# Side-chain edits in a minibinder against TcaA

The target is the TcaA NTF2-like domain-containing protein from Staphylococcaceae.

Target sequence: MKFNEGTINDYLKSINDIELGAKSFMKDYTKDLNKSYKKSDYKFIVKYIESNSDLSKYIRSTVKSKKKKQYRRPKFESVNYQDGNVNVTLKKENQNKDSIKSKYVLKYYKADEGYTIQSHEDIKNFTNNNKEDIL

Starting binder sequence: QSPIDFDLTGESIAELRQLKIDARALFEEEIAKARRRIKSPKELAKSIAFLYMFERNVNDQVDDAIRRKQ

Backbone model:
């Protein structure tokens, strides 16, 4: 086996492909998250979230509490693969153009080229100081 | 977990040690190319960080392969 410039290019392409896939995964998640809030049903997003995690318990509760949330297409600020995880920072915006920044940690499963959401953190925007959002 | 798995099962321990030497040489060559070709300090730092991550990943996989043969 030889290591050459082609090997480095293959490595870079693999990371780029993983990061692009993470963007697509998060777009699909956001659409199905909206559906889960609209129908008050967690089953539409169960496939995206790590089973029996603190996050899964939290979102199940939020969906059942009849909070009506609808987010527009997410705007990505950064997507970085690191050691089997993908760190995603994106901006969630509702129909009223209120926004919140969110950080997600995804786990990447190489065997099936799939992802699960391991954790999620909403970050308050200082320009919207008295506004809290759940997810 | 690495984004690429190298197939190292057919390599002897001596060949695996040589692969580490070859990967180091490739890394140093690519660093030198980056320093000559990239003018933006920010983009140069990103390229160098990527090359360090690549070499670390190669070394980890080769070390695992050596360990499994011992």
């Amino acid at each position: 086996m030889k290591f050459n410039e082609g090997t480095i290019n293959d490595y870079l392409k693999s990371i780029n492909d993983i990061e692009l896939g993470a963007k697509s995964f998060m777009k699909d998640y956001t659409k199905d998250l909206n559906k889960s809030y609209k129908k008050s049903d967690y089953k539409f997003i169960v496939k995206y979230i790590e089973s029996n995690s603190d996050l899964s318990k939290y979102i199940r509760s939020t969906v059942k509490s009849k909070k009506k949330k609808q987010y527009r297409r997410p705007k990505f600020e950064s997507v970085n693969y690191q050691d089997g995880n993908v760190n995603v920072t994106l901006k969630k915006e509702n129909q009223n153009k209120d926004s919140i920044k969110s950080k997600y940690v995804l786990k990447y499963y190489k065997a099936d080229e799939g992802y699960t959401i391991q954790s999620h953190e909403d970050i308050k925007n200082f320009t919207n100081n008295n506004k809290e959002d759940i997810l | 977990q690495s984004p690429i798995d190298f197939d190292l099962t057919g390599e002897s321990i001596a060949e695996l040690r040589q692969l580490k030497i070859d990967a180091r040489a490739l890394f140093e060559e690519e660093i030198a190319k980056a320093r000559r070709r990239i003018k933006s300090p920010k983009e140069l730092a990103k390229s160098i960080a990527f090359l360090y991550m690549f070499e670390r990943n190669v070394n980890d996989q080769v070390d695992d392969a050596i360990r499994r043969k011992q």

All structures and binding outcomes here are computed predictions, untested by experiment.

## 1. Tryptophan in place of Phe6

With tryptophan in place of Phe6, in the binder's opening loop, the candidate ranks better and becomes the parent, the design on which further edits are made. Phenylalanine lies against target Met1, Phe3 and Thr7. The larger indole keeps these contacts and reaches Tyr11, which probably outweighs the packing lost by binder Ile4 and Ala23.

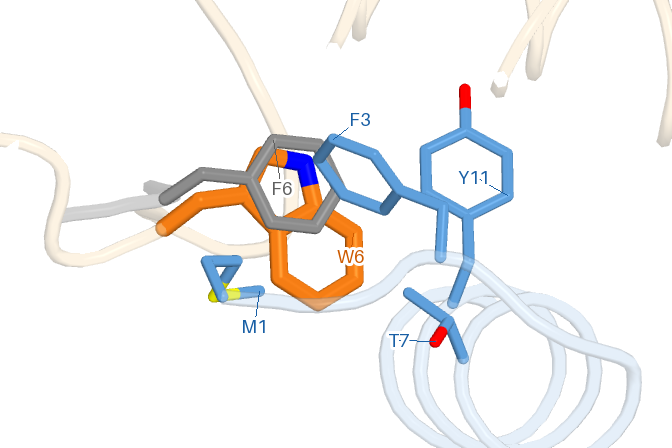
Tryptophan (orange) in place of Phe6 (gray), with target Met1, Phe3, Thr7 and Tyr11 (blue). Each close-up shows one of several predicted models, with close polar atoms joined by dashes; the text counts only contacts that most of the models share.

## 2. Lysine in place of Pro3

Lysine in place of Pro3 greatly reduces predicted binding. The loop proline rests on target Tyr11, Ser14, Ile15 and Tyr81, whereas the candidate cannot be placed reliably. A flexible, charged chain may be a poor substitute for a compact ring on this largely nonpolar patch.

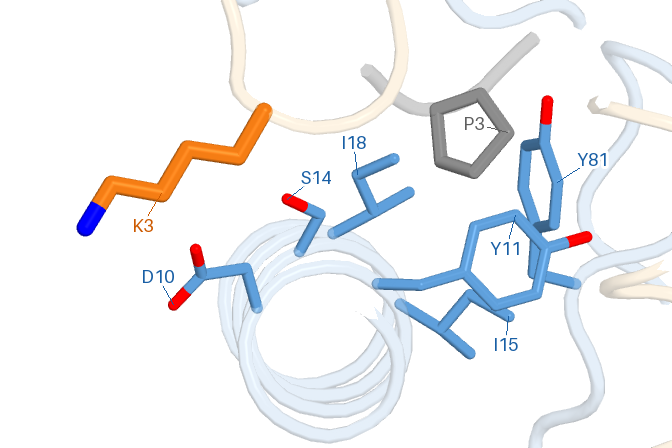
Lysine in place of Pro3, overlaid on the parent's pose near target Tyr11, Ser14, Ile15 and Tyr81.

## 3. Leucine in place of Gln1

The candidate with leucine in place of Gln1 ranks far worse. At the binder's tip, glutamine touches target Lys110 and hydrogen-bonds through its backbone to Tyr81. Leucine could make the same backbone bond, so the contacts do not readily explain why no dependable pose emerges.

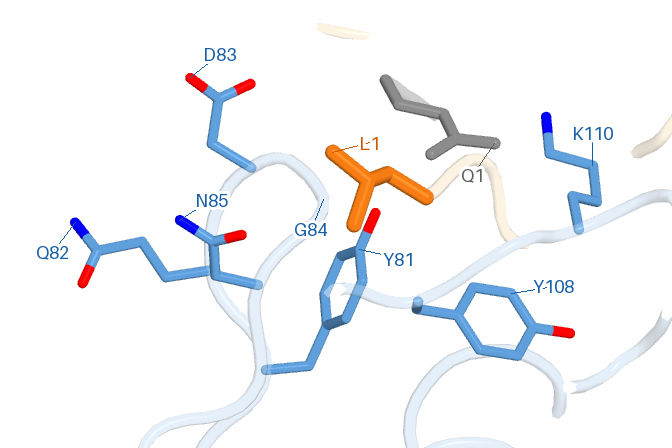
Leucine in place of Gln1, overlaid on the parent's pose near target Tyr81, Gly84 and Lys110.

## 4. Alanine in place of Glu30

Predicted binding falls sharply with alanine in place of Glu30, in the first helix. Glutamate packs against target Ile8, although it sits near the similarly charged Glu5. Alanine leaves the binding arrangement uncertain, suggesting that the packing matters more than the repulsion.

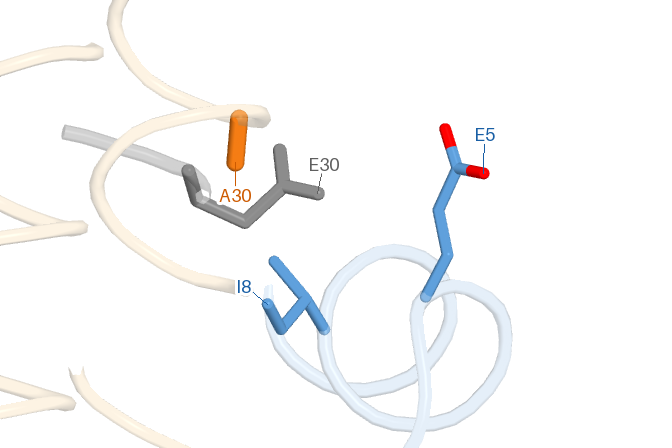
Alanine in place of Glu30, beside target Glu5 and Ile8.

## 5. Tryptophan in place of Ser2

Tryptophan in place of Ser2 leaves predicted binding essentially unchanged, and serine stays. Both loop residues hydrogen-bond to target Lys110 through the backbone, which may be why the side chain matters little.

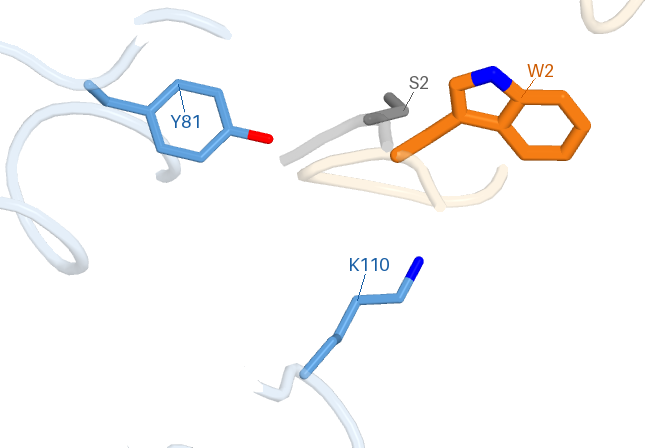
Tryptophan in place of Ser2, with target Tyr81 and Lys110.

## 6. Leucine in place of Trp6

Leucine in place of Trp6 ranks far worse. Tryptophan spans target Met1, Phe3, Thr7 and Tyr11, while the leucine candidate has no convincing placement. Hydrophobicity alone seems insufficient where a broad aromatic face can lie.

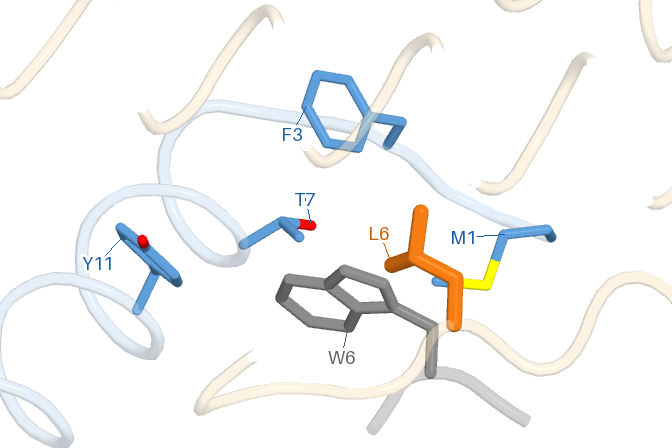
Leucine in place of Trp6, near target Met1, Phe3, Thr7 and Tyr11.

## 7. Aspartate in place of Asn57

Aspartate in place of Asn57, in the second helix, improves predicted binding and is carried forward. Asparagine simply rests against target Tyr11; aspartate also hydrogen-bonds to it, and binder Ile4 and Ala23 regain their packing. A carboxylate is a good acceptor for a tyrosine hydroxyl, and these gains apparently offset the nearby negative charge of target Asp83.

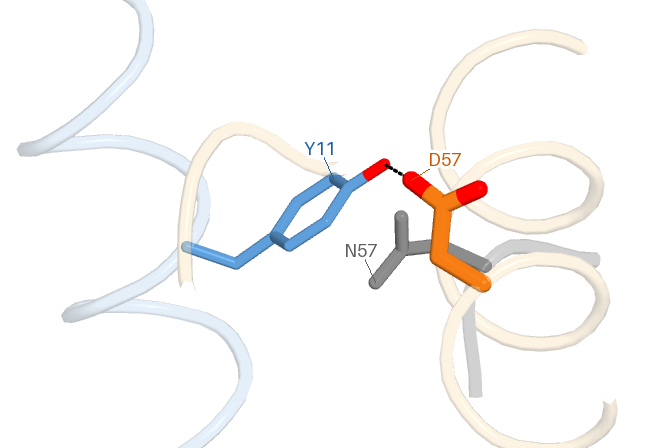
Aspartate in place of Asn57, beside target Tyr11.

## 8. Methionine in place of Leu19

With methionine in place of Leu19, the candidate ranks about level with the parent, which keeps leucine. This first-helix leucine only grazes target Met1 and Phe3. Methionine meets them more fully, but binder Ile4 and Ala23 lose contacts, perhaps cancelling the benefit.

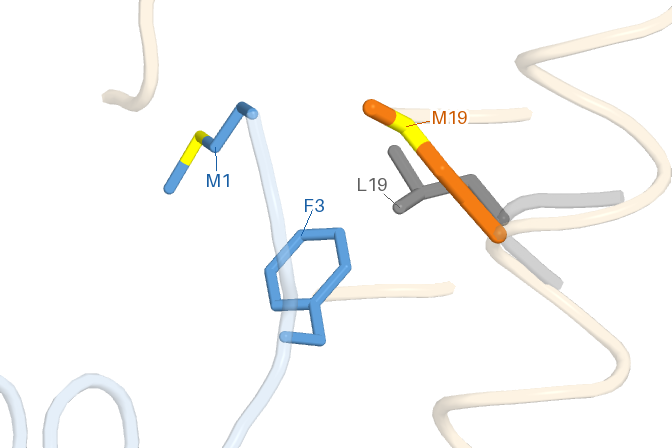
Methionine in place of Leu19, with target Met1 and Phe3.

## 9. Isoleucine in place of Phe50

Isoleucine in place of Phe50 ranks better and gives the next parent. This second-helix position lets go of target Ile8 but holds Tyr11, Leu12 and Ile15. Among other shifts, binder Lys46 gains a salt bridge to target Glu19 and a hydrogen bond to the Val79 backbone. The smaller side chain may let the helix settle more favorably.

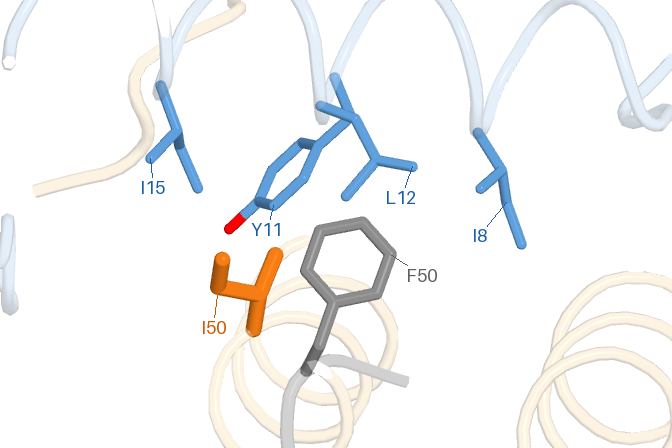
Isoleucine in place of Phe50, among target Ile8, Tyr11, Leu12 and Ile15.

## 10. Histidine in place of Arg56

Predicted binding is about the same with histidine in place of Arg56, so arginine remains. Its salt bridge from the second helix to target Asp83 disappears, and histidine makes no lasting contact. Compensation is possible, since binder Gln1 gains a backbone hydrogen bond to that aspartate and binder Asp57 no longer lies close to it.

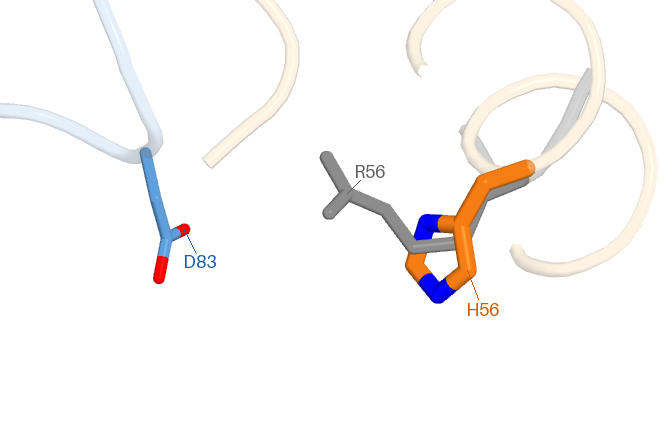
Histidine in place of Arg56, near target Asp83.

## 11. Phenylalanine in place of Leu26

Phenylalanine in place of Leu26 reduces predicted binding. Leucine, on the first helix, contacts target Asn4 and Ile8, and the ring adds Phe3. However, binder Trp6 loses target Phe3 and Thr7, and binder Glu11 loses its hydrogen bond to the target Met1 backbone. The added bulk seems to displace useful neighbors.

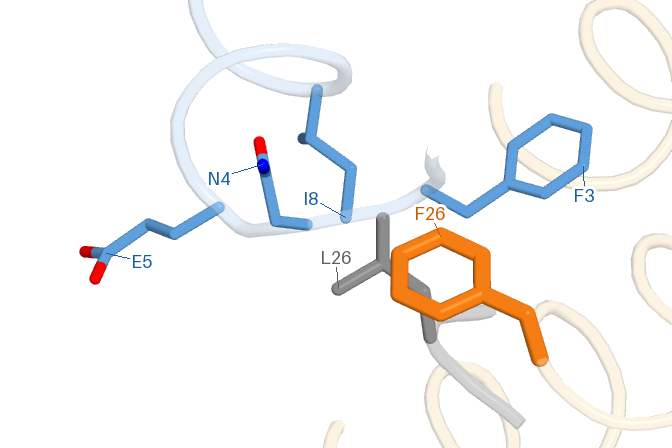
Phenylalanine in place of Leu26, with target Phe3, Asn4, Glu5 and Ile8.

## 12. Tyrosine in place of Lys33

The ranking barely moves with tyrosine in place of Lys33, and the edit is not kept. Lysine forms a salt bridge from the first helix to target Glu5, whereas tyrosine finds no stable partner. That bridge appears to contribute little.

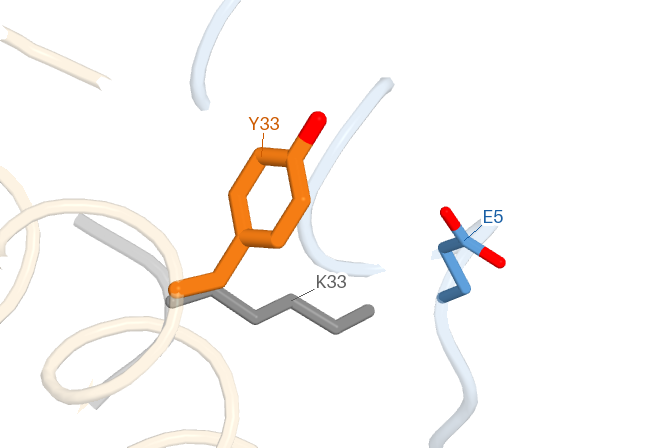
Tyrosine in place of Lys33, near target Glu5.

## 13. Tyrosine in place of Trp6

Tyrosine in place of Trp6 ranks alongside the parent, which retains tryptophan. Tyrosine covers target Met1, Phe3 and Thr7 but misses Tyr11. Reaching Tyr11 is therefore unlikely to be the whole reason tryptophan outranks phenylalanine; an aromatic side chain with extra size or a polar group may be what counts.

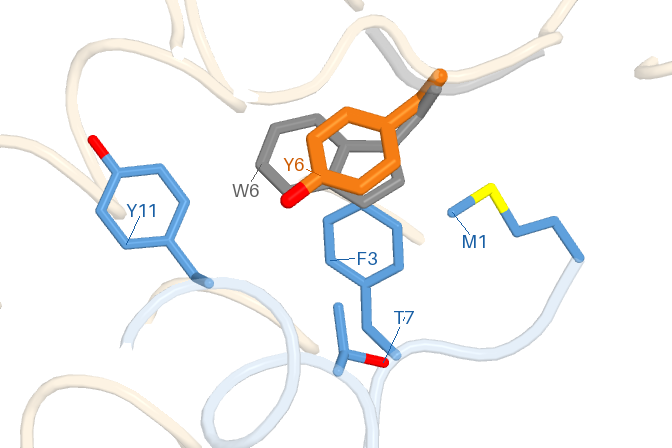
Tyrosine in place of Trp6, with target Met1, Phe3, Thr7 and Tyr11.

## 14. Glutamine in place of Lys46

With glutamine in place of Lys46, the candidate ranks worse. From the second helix, lysine pairs with target Glu19 and hydrogen-bonds to Asn80 and the Val79 backbone. The shorter, neutral glutamine sustains none of these interactions, which likely explains the decline.

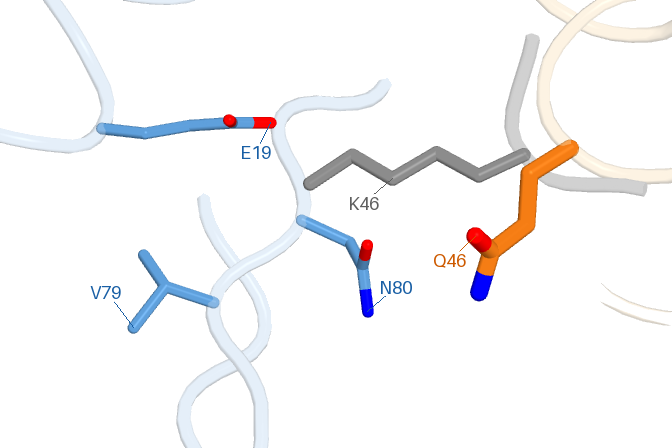
Glutamine in place of Lys46, near target Glu19, Val79 and Asn80.

## 15. Tryptophan in place of Pro3

Predicted binding is much reduced by tryptophan in place of Pro3. In this parent, proline sits on target Tyr11 and Ile15. Tryptophan keeps Tyr11 and trades Ile15 for Ser14, Ile18, Tyr81 and Lys110. Yet binder Gln1 loses its bond to target Tyr81, and binder Ile4 leaves target Asp10 and Tyr11. As with lysine, removing proline may disturb the loop's shape.

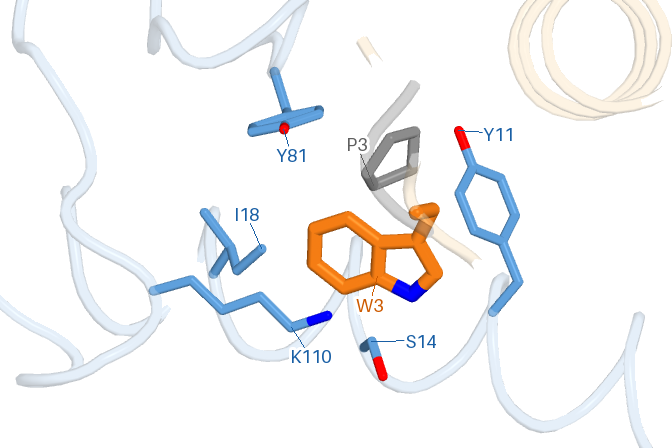
Tryptophan in place of Pro3, with the parent overlaid on the new pose near target Tyr11, Ser14, Ile18, Tyr81 and Lys110.

## 16. Alanine in place of Leu19

Alanine in place of Leu19 makes no appreciable difference to predicted binding, and leucine stays. Both residues touch target Phe3. Together with the methionine result, this suggests that size matters little here.

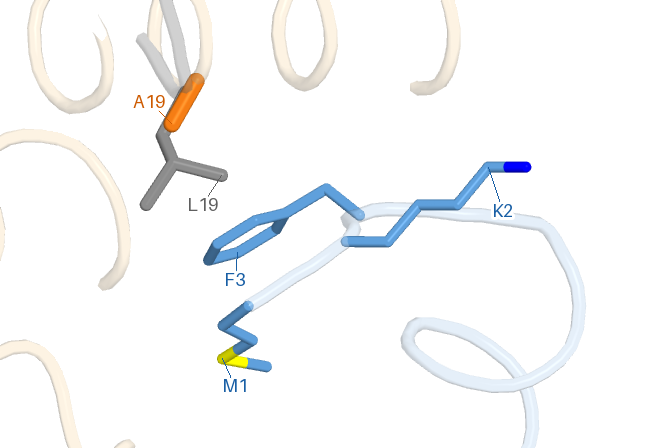
Alanine in place of Leu19, beside target Met1, Lys2 and Phe3.

## What the target wants from a binder

The best design is candidate 9, which carries Trp6, Ile50 and Asp57. It ranks far better than the start, and its interface is predicted with confidence.

Final binder sequence: QSPIDWDLTGESIAELRQLKIDARALFEEEIAKARRRIKSPKELAKSIAILYMFERDVNDQVDDAIRRKQ

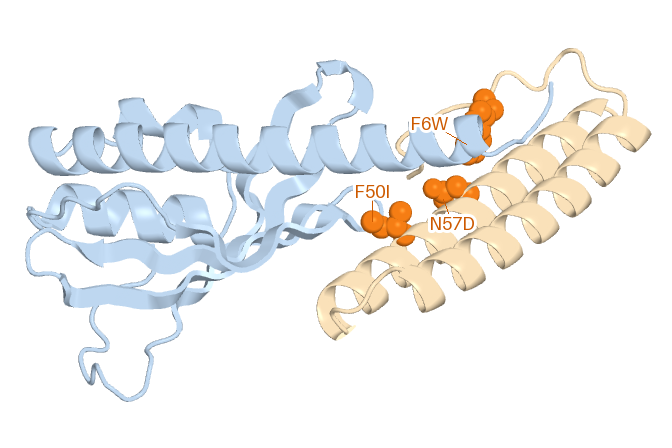
The final complex, with the target pale blue, the binder pale orange and side chains that differ from the start as orange spheres.

The predictions favor a binder that covers target Phe3 and the helical face bearing Ile8, Tyr11, Leu12 and Ile15. In the binder's loop, they prefer glutamine at position 1, proline at 3 and tryptophan or tyrosine at 6. On the first helix, they favor a moderately sized leucine at 26 and glutamate over alanine at 30. On the second, they favor a positive lysine at 46 for target Glu19, a branched aliphatic residue at 50 and a carboxylate at 57 for target Tyr11.

Binder positions 2, 19, 33 and 56 tolerate the substitutions tried, even where a salt bridge is lost. The predictions argue against leucine at 1 or 6, replacing Pro3, enlarging Leu26, trimming Glu30 or neutralizing Lys46. Extra contacts from one side chain are not expected to help unless they outweigh what its neighbors give up.